Side-chain requirements of a minibinder against UPF0254 protein Mhun_0230

The site on UPF0254 protein Mhun_0230, from Methanospirillum hungatei, posed a problem of mixed chemistry. Helical leucines and a phenylalanine lay among acidic, basic and amide side chains, beside a loop containing prolines. A binder had to cover nonpolar surface without depriving the neighbouring polar groups of water or other partners. All structures and binding outcomes described here were predicted computationally, and none was measured experimentally.

Target sequence: MVIRVALAECFTHGLISREIHAFSMGYPLTYHWSTDPEDFPISVIAGLFIPTLSGIRTILHFEPLPPAEVINDIKIYNQDQDLLMAFLMAQAVKNLTCADIGIGTCAGVGKGGIALVYEKGSEVITSEHYADLRFSSACEIMSRQKSGVVMCLRHFESILNTKFKNCQKIIPSN

Starting design, a 63-residue minibinder: SNFLSTMSTEQLKELLESMKKALEKYGKRDKGSPEYKIYKETMETFIKKIKKQLKKQEEEEEQ

Structure prediction before any mutation:
């Protein structure tokens, strides 16, 4: 049984999508997986990088929360808005693609929001690094991005092992 | 999964206001689409959860 994954990424720039796809193909990139791709057959249906309000409306077909601030056409959400936005993006991409797992990311001011949505549940988490998209250095913003990718992938592995582990291989018999 | 319980009363009120505005705006644009129907159900579910959490926190603060 193939696990279908779809992603709508903002602050993680499509990096989660690339890491999961490469893992599923047997050539993992930079993230150190503790799981074996042969135990969890995965198909990345779509890995979307959607950084704008317009992109959310036109591609994900939902109305984003009004941002607290807009700077150079980039939406700026606070921590609480980022968490809900990540969930809404994850749910939208999952429903539009009929995926088993939807992943969404969004970050303005704070640690960002990361959501993983599946049939019987969801997880909504943050990165471990604070940044302010308006004022932080590129180094701080990239540190938050890298943290968000790692945190998302760690929780993704946990979901595979706890919610999808019983995808039995067919064992030939005599 | 229950990220709302980590928010202050002020944060919950601001989030609630933001969600009501988004829901109203989408309803004016395209309330007949399948995407809007799913969105509306999700938003109304979260609005109920936020209101319940607010009531719980306000009752605790009055003690």
């Amino acid at each position: 049984m193939v696990i279908r994954v779809a992603l709508a990424e903002c602050f993680t720039h499509g990096l989660i999508s690339r890491e999961i796809h490469a893992f599923s193909m047997g050539y993992p990139l930079t993230y150190h997986w503790s799981t074996d791709p042969e135990d969890f057959p995965i198909s990345v249906i779509a890995g979307l990088f959607i950084p704008t309000l317009s992109g959310i409306r036109t591609i994900l077909h939902f109305e984003p929360l009004p941002p607290a601030e807009v700077i150079n056409d980039i939406k700026i959400y606070n921590q609480d808005q980022d968490l809900l936005m990540a969930f809404l993006m994850a749910q939208a991409v999952k429903n539009l693609t009929c995926a088993d797992i939807g992943i969404g990311t969004c970050a303005g001011v704070g640690k960002g929001g990361i959501a993983l949505v599946y049939e019987k549940g969801s997880e909504v988490i943050t990165s471990e690094h604070y940044a302010d998209l308006r004022f932080s250095s590129a180094c701080e913003i990239m540190s938050r991005q890298k943290s968000g990718v790692v945190m998302c992938l760690r929780h993704f592995e946990s979901i595979l092992n706890t919610k999808f582990k019983n995808c039995q291989k067919i064992i030939p018999s005599n | 999964s229950n990220f709302l319980s980590t928010m202050s009363t002020e944060q919950l009120k601001e989030l609630l206001e933001s969600m009501k505005k988004a829901l109203e705006k989408y309803g004016k644009r395209d309330k007949g689409s399948p995407e809007y129907k799913i969105y509306k159900e999700t938003m109304e579910t979260f609005i109920k959860k936020i209101k319940k959490q607010l009531k719980k926190q306000e009752e605790e603060e009055e003690q």

Mutations were always made in the binder, and each trial was compared with the current lead, initially the starting design.

1. Mutating threonine 42 to leucine was expected to reduce affinity sharply. In the binder's third helix, Thr42 had rested against the target's Gln91 and hydrogen-bonded to it. Leucine cannot form that side-chain bond and is bulkier, either of which may explain why the variant could not be placed reliably.

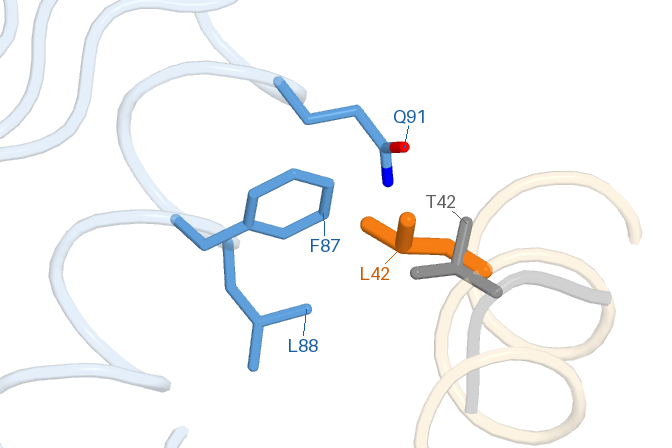
Threonine 42 to leucine, overlaid on the earlier pose near target Phe87, Leu88 and Gln91, with the old side chain gray, the new one orange and target residues blue. In every panel, a dashed line is a polar contact in that particular model; some don't hold up in repeat predictions, and the text doesn't count them.

2. Tyrosine 26 to tryptophan, together with phenylalanine 46 to valine, was predicted to be strongly deleterious. Tyr26, in the second helix, had lain against target Phe62 and Glu63 and hydrogen-bonded to the His61 backbone. Phe46, in the third, had covered target Leu84 and Phe87. The variant's pose was uncertain, and neither mutation could be blamed individually.

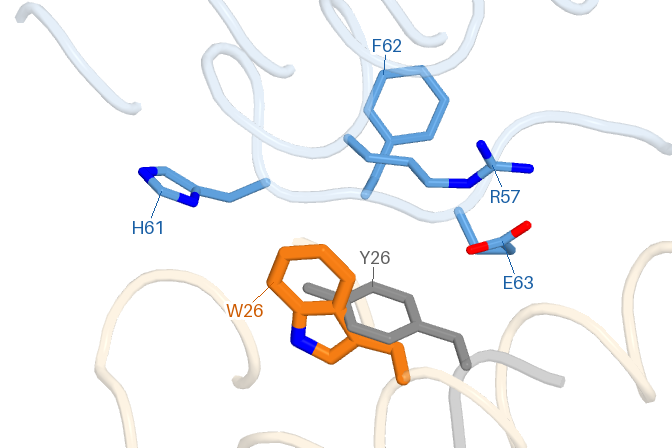
Tyrosine 26 to tryptophan beside target Arg57, His61, Phe62 and Glu63.

3. Tyrosine 26 to phenylalanine proved superior by the score and became the current lead. The ring retained target Phe62 and Glu63 while giving up the bond to the His61 backbone. That bond may not have repaid the cost of stripping water from the hydroxyl.

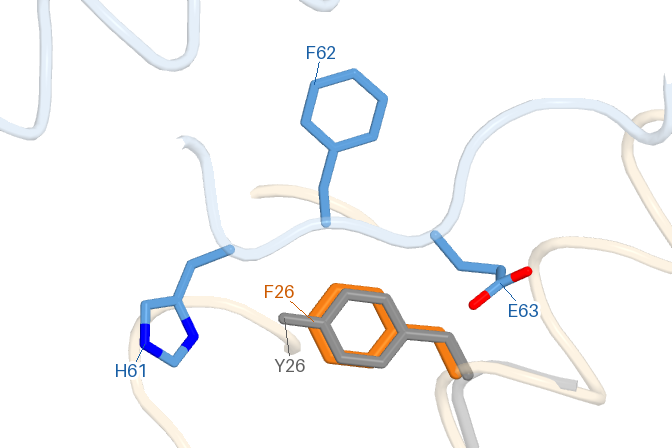
Tyrosine 26 to phenylalanine beside target His61, Phe62 and Glu63.

4. Phenylalanine 3 to tryptophan, glutamate 35 to tyrosine and isoleucine 38 to methionine were jointly expected to enhance affinity, and all were carried forward. In the first helix, Trp3 reached target Leu84 as well as Leu83 and Val124, which Phe3 had touched in the preceding lead. In the third, Tyr35 kept target His61 and added Leu96, while Met38 settled against Asn95, which isoleucine had only grazed. Broader coverage plausibly helped, although the credit could not be divided.

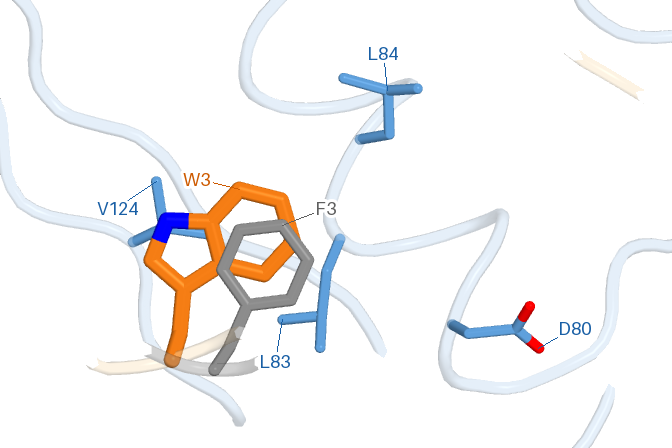
Phenylalanine 3 to tryptophan among target Asp80, Leu83, Leu84 and Val124.

5. With serine 18 changed to glutamine, the design was markedly inferior by the score. This second-helix position kept target Pro66 and gained a hydrogen bond to Gln81. However, binder Leu15 lost target Gln81 and binder Met19 lost Leu65, suggesting that the longer side chain disturbed the helix's fit.

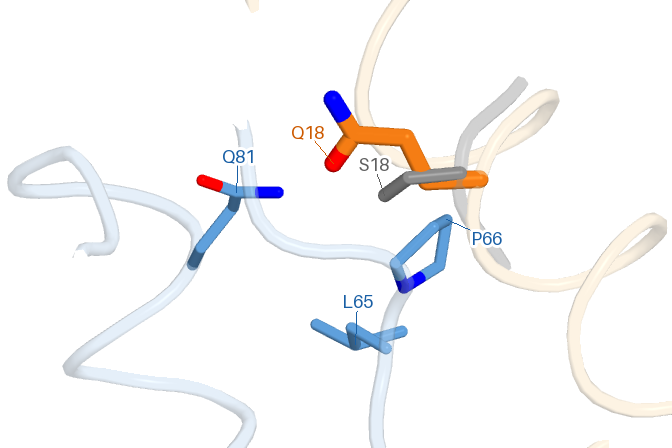
Serine 18 to glutamine near target Leu65, Pro66 and Gln81.

6. Phenylalanine 26 to alanine was predicted to be deleterious. The remaining methyl group lost target Phe62 and scarcely reached Glu63, and binder Ser18 left target Pro66. Alanine was probably too small to cover this part of the loop.

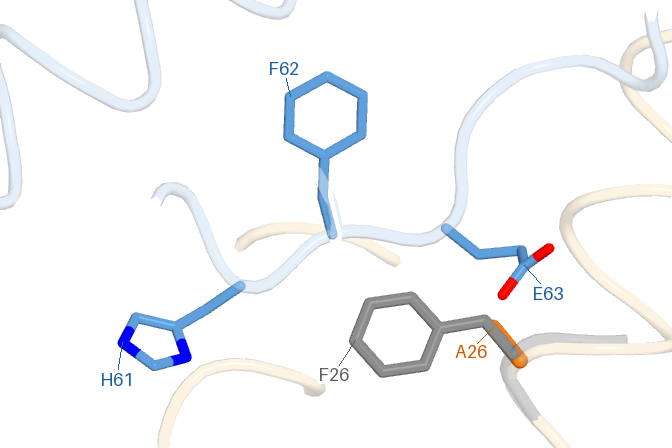
Phenylalanine 26 to alanine beside target His61, Phe62 and Glu63.

7. Changing phenylalanine 26 to valine was predicted to be neutral, and Phe26 stayed. Valine also lost target Phe62 but maintained contact with Glu63, while binder Tyr39 gained target Leu88. Moderate nonpolar bulk apparently sufficed without a ring.

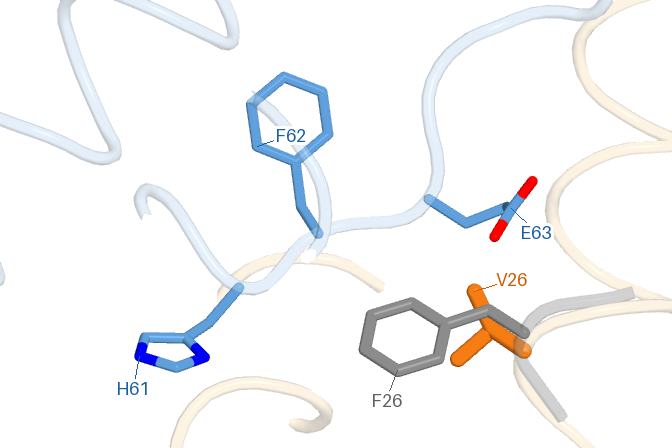
Phenylalanine 26 to valine beside target His61, Phe62 and Glu63.

8. Leucine 15 to arginine, lysine 25 to glutamine and methionine 43 to phenylalanine were together expected to reduce affinity greatly. In the second helix, Leu15 had contacted target Asp80, Gln81 and Leu84, and Lys25 had formed a salt bridge with Glu63. Met43, in the third, had met target Leu88. No dependable pose emerged, and a buried charge, the lost salt bridge or crowding by the ring could each have contributed.

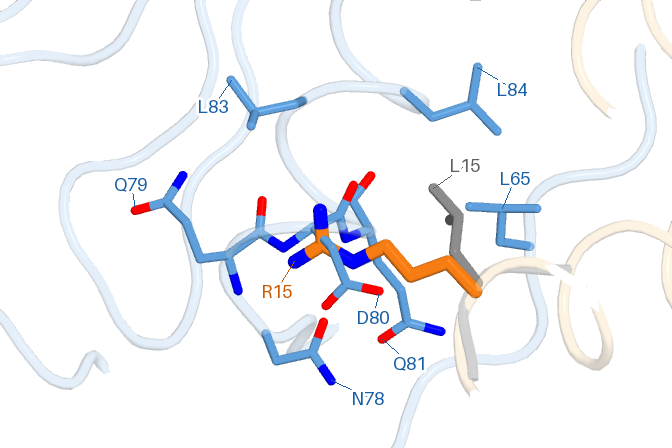
Leucine 15 to arginine, overlaid on the earlier pose near target Asp80, Gln81 and Leu84.

9. For alanine 22 to arginine, the prediction was strongly deleterious. Ala22 had sat against target Leu65 from the second helix, and the variant had no trustworthy placement. A long, charged side chain probably could not fit where a methyl group had met a leucine.

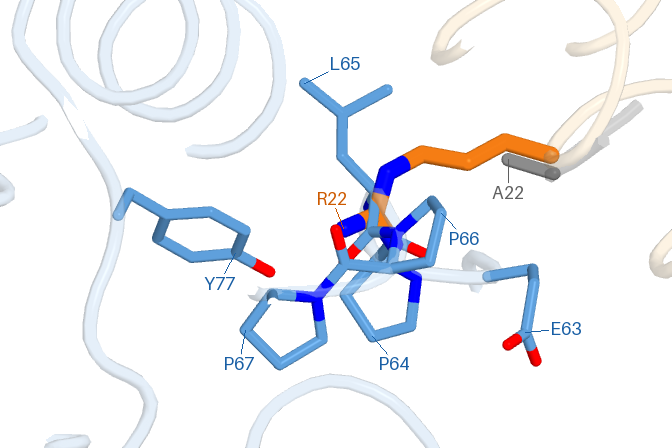
Alanine 22 to arginine, overlaid on the earlier pose near target Glu63, Leu65 and Pro66.

10. The combination of leucine 15 to isoleucine, serine 18 to threonine and phenylalanine 46 to tyrosine was far inferior by the score. The original residues had contacted target Asp80, Gln81 and Leu84 (Leu15), Pro66 (Ser18), and Leu84 and Phe87 (Phe46). The new pose was unresolved. Branching near the helical backbone or a hydroxyl on nonpolar surface might have been responsible, but the effects were inseparable.

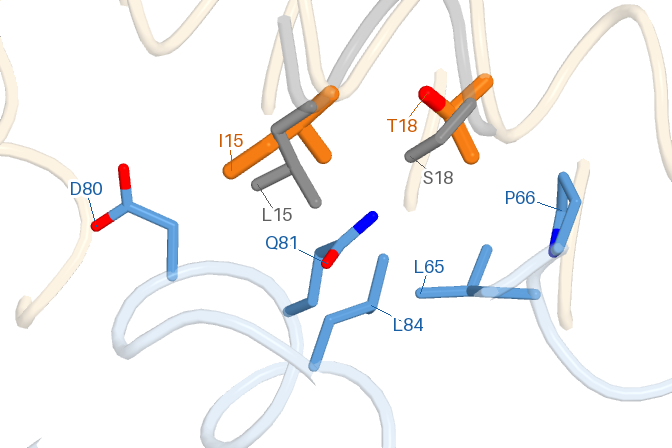
Leucine 15 to isoleucine and serine 18 to threonine near target Leu65, Pro66, Asp80, Gln81 and Leu84.

11. Serine 18 to glutamate was expected to reduce affinity substantially. Like glutamine, it retained target Pro66 and hydrogen-bonded to Gln81. Binder Met19 again lost target Leu65, and binder Lys21 left Pro66. Similar results with neutral and charged side chains implicated length more than charge.

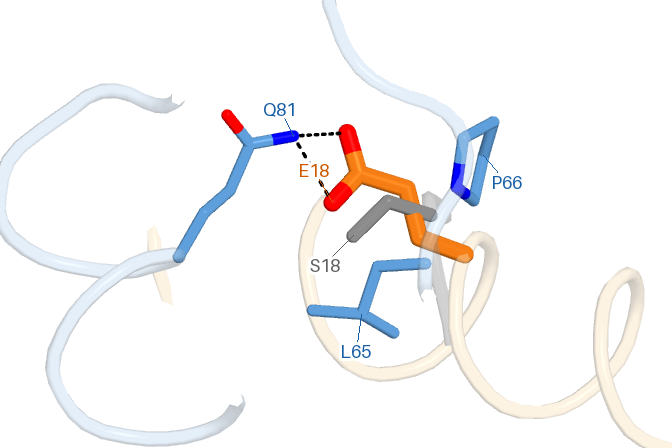
Serine 18 to glutamate near target Leu65, Pro66 and Gln81.

12. Replacing tryptophan 3 with methionine was predicted to be highly deleterious. The indole had spanned target Leu83, Leu84 and Val124, and without it the binder could not be positioned with confidence. This patch seemed to need a broad aromatic face, which a flexible chain could not supply.

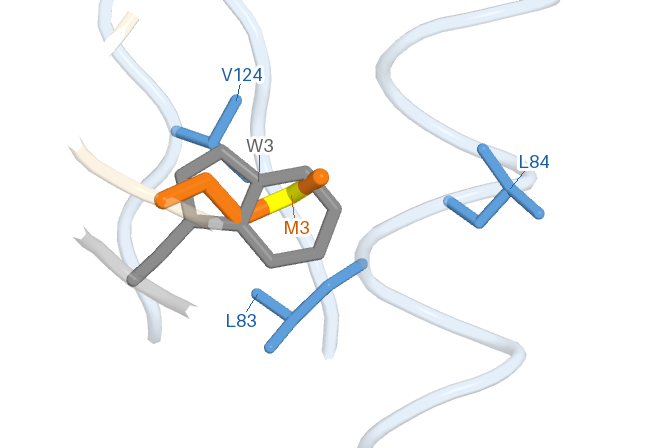
Tryptophan 3 to methionine beside target Leu83, Leu84 and Val124.

13. Methionine 38 to serine left the design much inferior by the score. Methionine's close contact with target Asn95 gave way to a hydrogen bond, and binder Lys21 lost target Pro66. A small polar group was perhaps a poor substitute for nonpolar bulk, although these contacts hardly accounted for so large a decline.

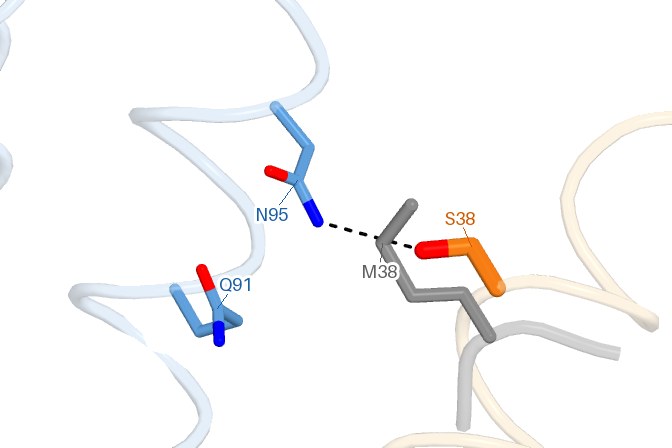
Methionine 38 to serine near target Gln91 and Asn95.

14. Methionine 7 to leucine, paired with phenylalanine 46 to valine, was predicted to be beneficial, and both entered the current lead. Leu7, in the loop after the first helix, preserved contact with target Asp80, while Val46 kept Phe87 but lost Leu84. Binder Ser18 gained a hydrogen bond to target Gln81, whereas binder Thr42 lost Gln91 and Met19 lost Leu65. These exchanges did not clearly explain the gain. Valine's acceptance here cast suspicion on Trp26 in trial 2, although the backgrounds differed.

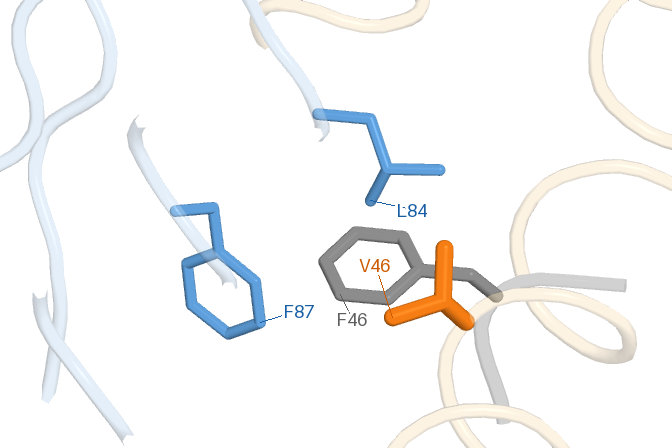
Phenylalanine 46 to valine beside target Leu84 and Phe87.

15. Tyrosine 35 to arginine was expected to reduce affinity. Arginine kept target His61 and added a hydrogen bond to it, but relinquished Leu96. A ring reaching both residues apparently suited this position better than a charged chain.

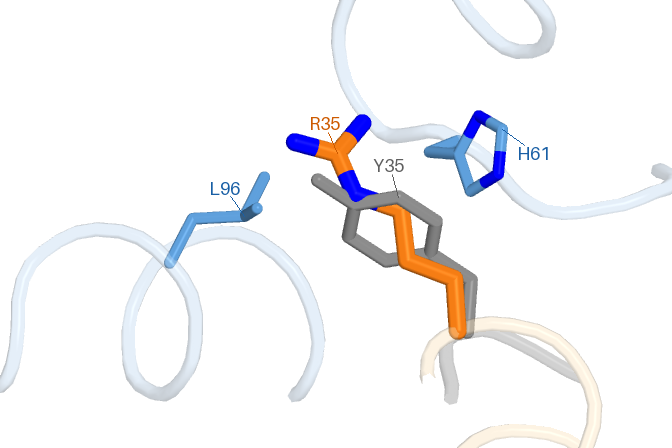
Tyrosine 35 to arginine near target His61 and Leu96.

16. Serine 18 to glutamine, tested in the updated lead, was again far inferior by the score. Serine already touched target Pro66 and bonded to Gln81, so glutamine added no partner. Meanwhile, binder Lys21, Ala22 and Phe26 lost target Pro66, Leu65 and Glu63 respectively, as though the helix had been eased away from the loop.

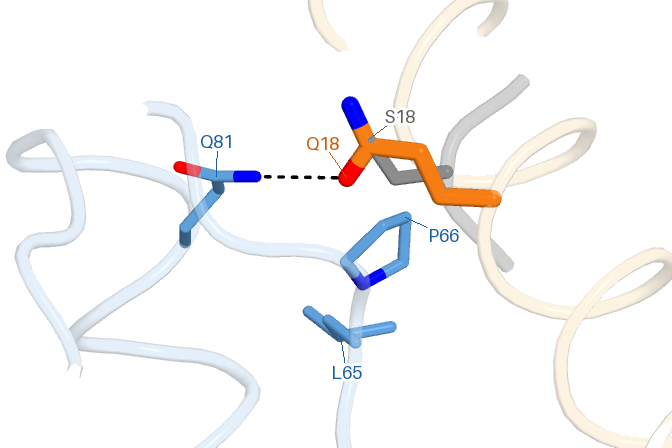
Serine 18 to glutamine in the updated lead, near target Leu65, Pro66 and Gln81.

17. Glutamate 14 to aspartate, leucine 16 to isoleucine and lysine 25 to valine together left predicted affinity essentially unchanged and were not retained. Along the second helix, Asp14 largely withdrew from the like-charged target Asp80, and position 16 still made no stable target contact. Val25 touched target Glu63 without the salt bridge, but also removed a positive charge near Arg57. Lost attraction and relieved repulsion may have cancelled.

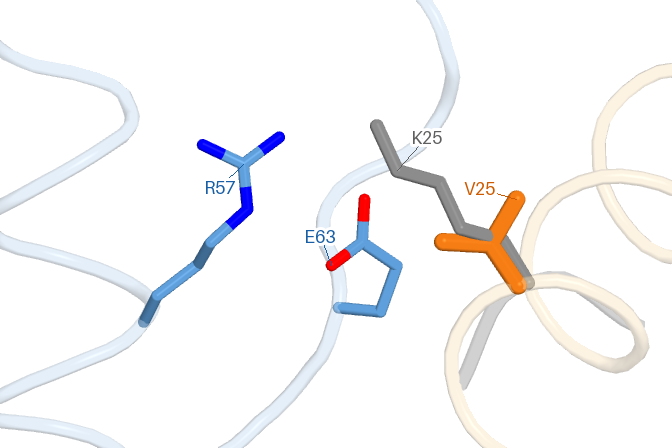
Lysine 25 to valine near target Arg57 and Glu63.

18. Methionine 19 to alanine, tyrosine 35 to phenylalanine and valine 46 to alanine were collectively predicted to be neutral, so the current lead stood. Phe35 preserved target His61 and Leu96, suggesting that the hydroxyl was dispensable. Ala19, in the second helix, only brushed target Leu65 and Leu84, the latter previously covered by methionine. Ala46 lost target Phe87 and just skimmed Leu84. The contacts did not explain why these losses were tolerated.

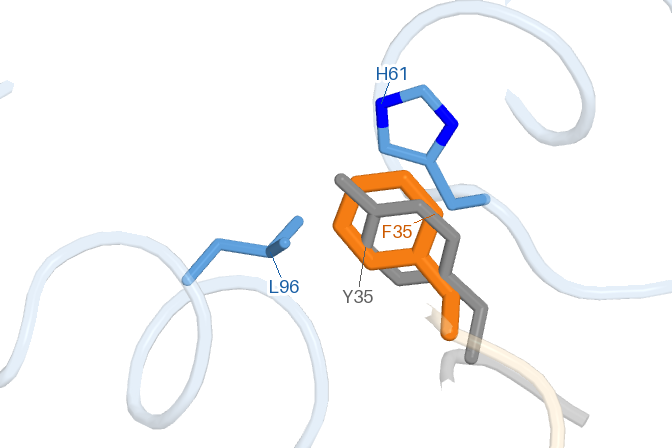
Tyrosine 35 to phenylalanine near target His61 and Leu96.

19. Methionine 19 to isoleucine was expected to enhance affinity and was adopted. Ile19 kept target Leu84, binder Thr42 recovered its hydrogen bond to target Gln91, and binder Val46 moved from target Phe87 to Leu84. The less flexible side chain may have seated the helices more favorably around that leucine.

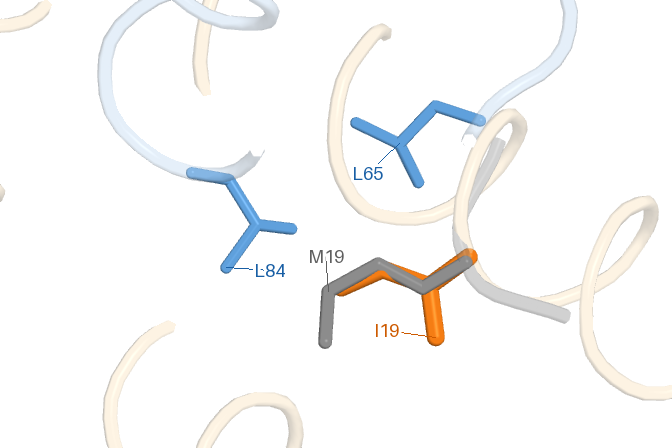
Methionine 19 to isoleucine near target Leu65 and Leu84.

The design from trial 19 was the best overall, far superior to the start by the score and with a confidently predicted interface. It carried the new residues Trp3, Leu7, Ile19, Phe26, Tyr35, Met38 and Val46.

Final design: SNWLSTLSTEQLKELLESIKKALEKFGKRDKGSPYYKMYKETMETVIKKIKKQLKKQEEEEEQ

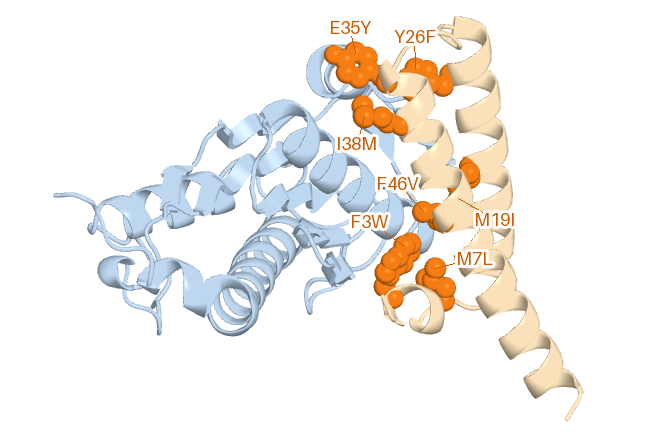
The final complex, with the target pale blue, the binder pale orange and side chains differing from the start shown as orange spheres.

The predictions favored nonpolar coverage centred on target Leu84, supplied by binder Trp3, Leu15, Ile19, Met43 and Val46. Position 3 favored a broad aromatic ring extending to target Leu83 and Val124. Along the target loop, they favored phenylalanine or valine at binder position 26 beside Glu63, and a ring at 35 against His61. Methionine was preferred to serine at 38, despite having no steady target contact in the final model. Binder Tyr39 and Arg29 also engaged target Glu63, but were never varied.

Elsewhere the predictions favored compact side chains: binder Ser18 at target Pro66 and Gln81, Ala22 against Leu65, and Thr42 at Gln91. They argued against long side chains at 18, arginine at 22 or 35, leucine at 42, methionine at 3 and alanine at 26. An added hydrogen bond was no reliable guide, since those gained at 18, 35 and 38 came with lost contacts and lower predicted affinity.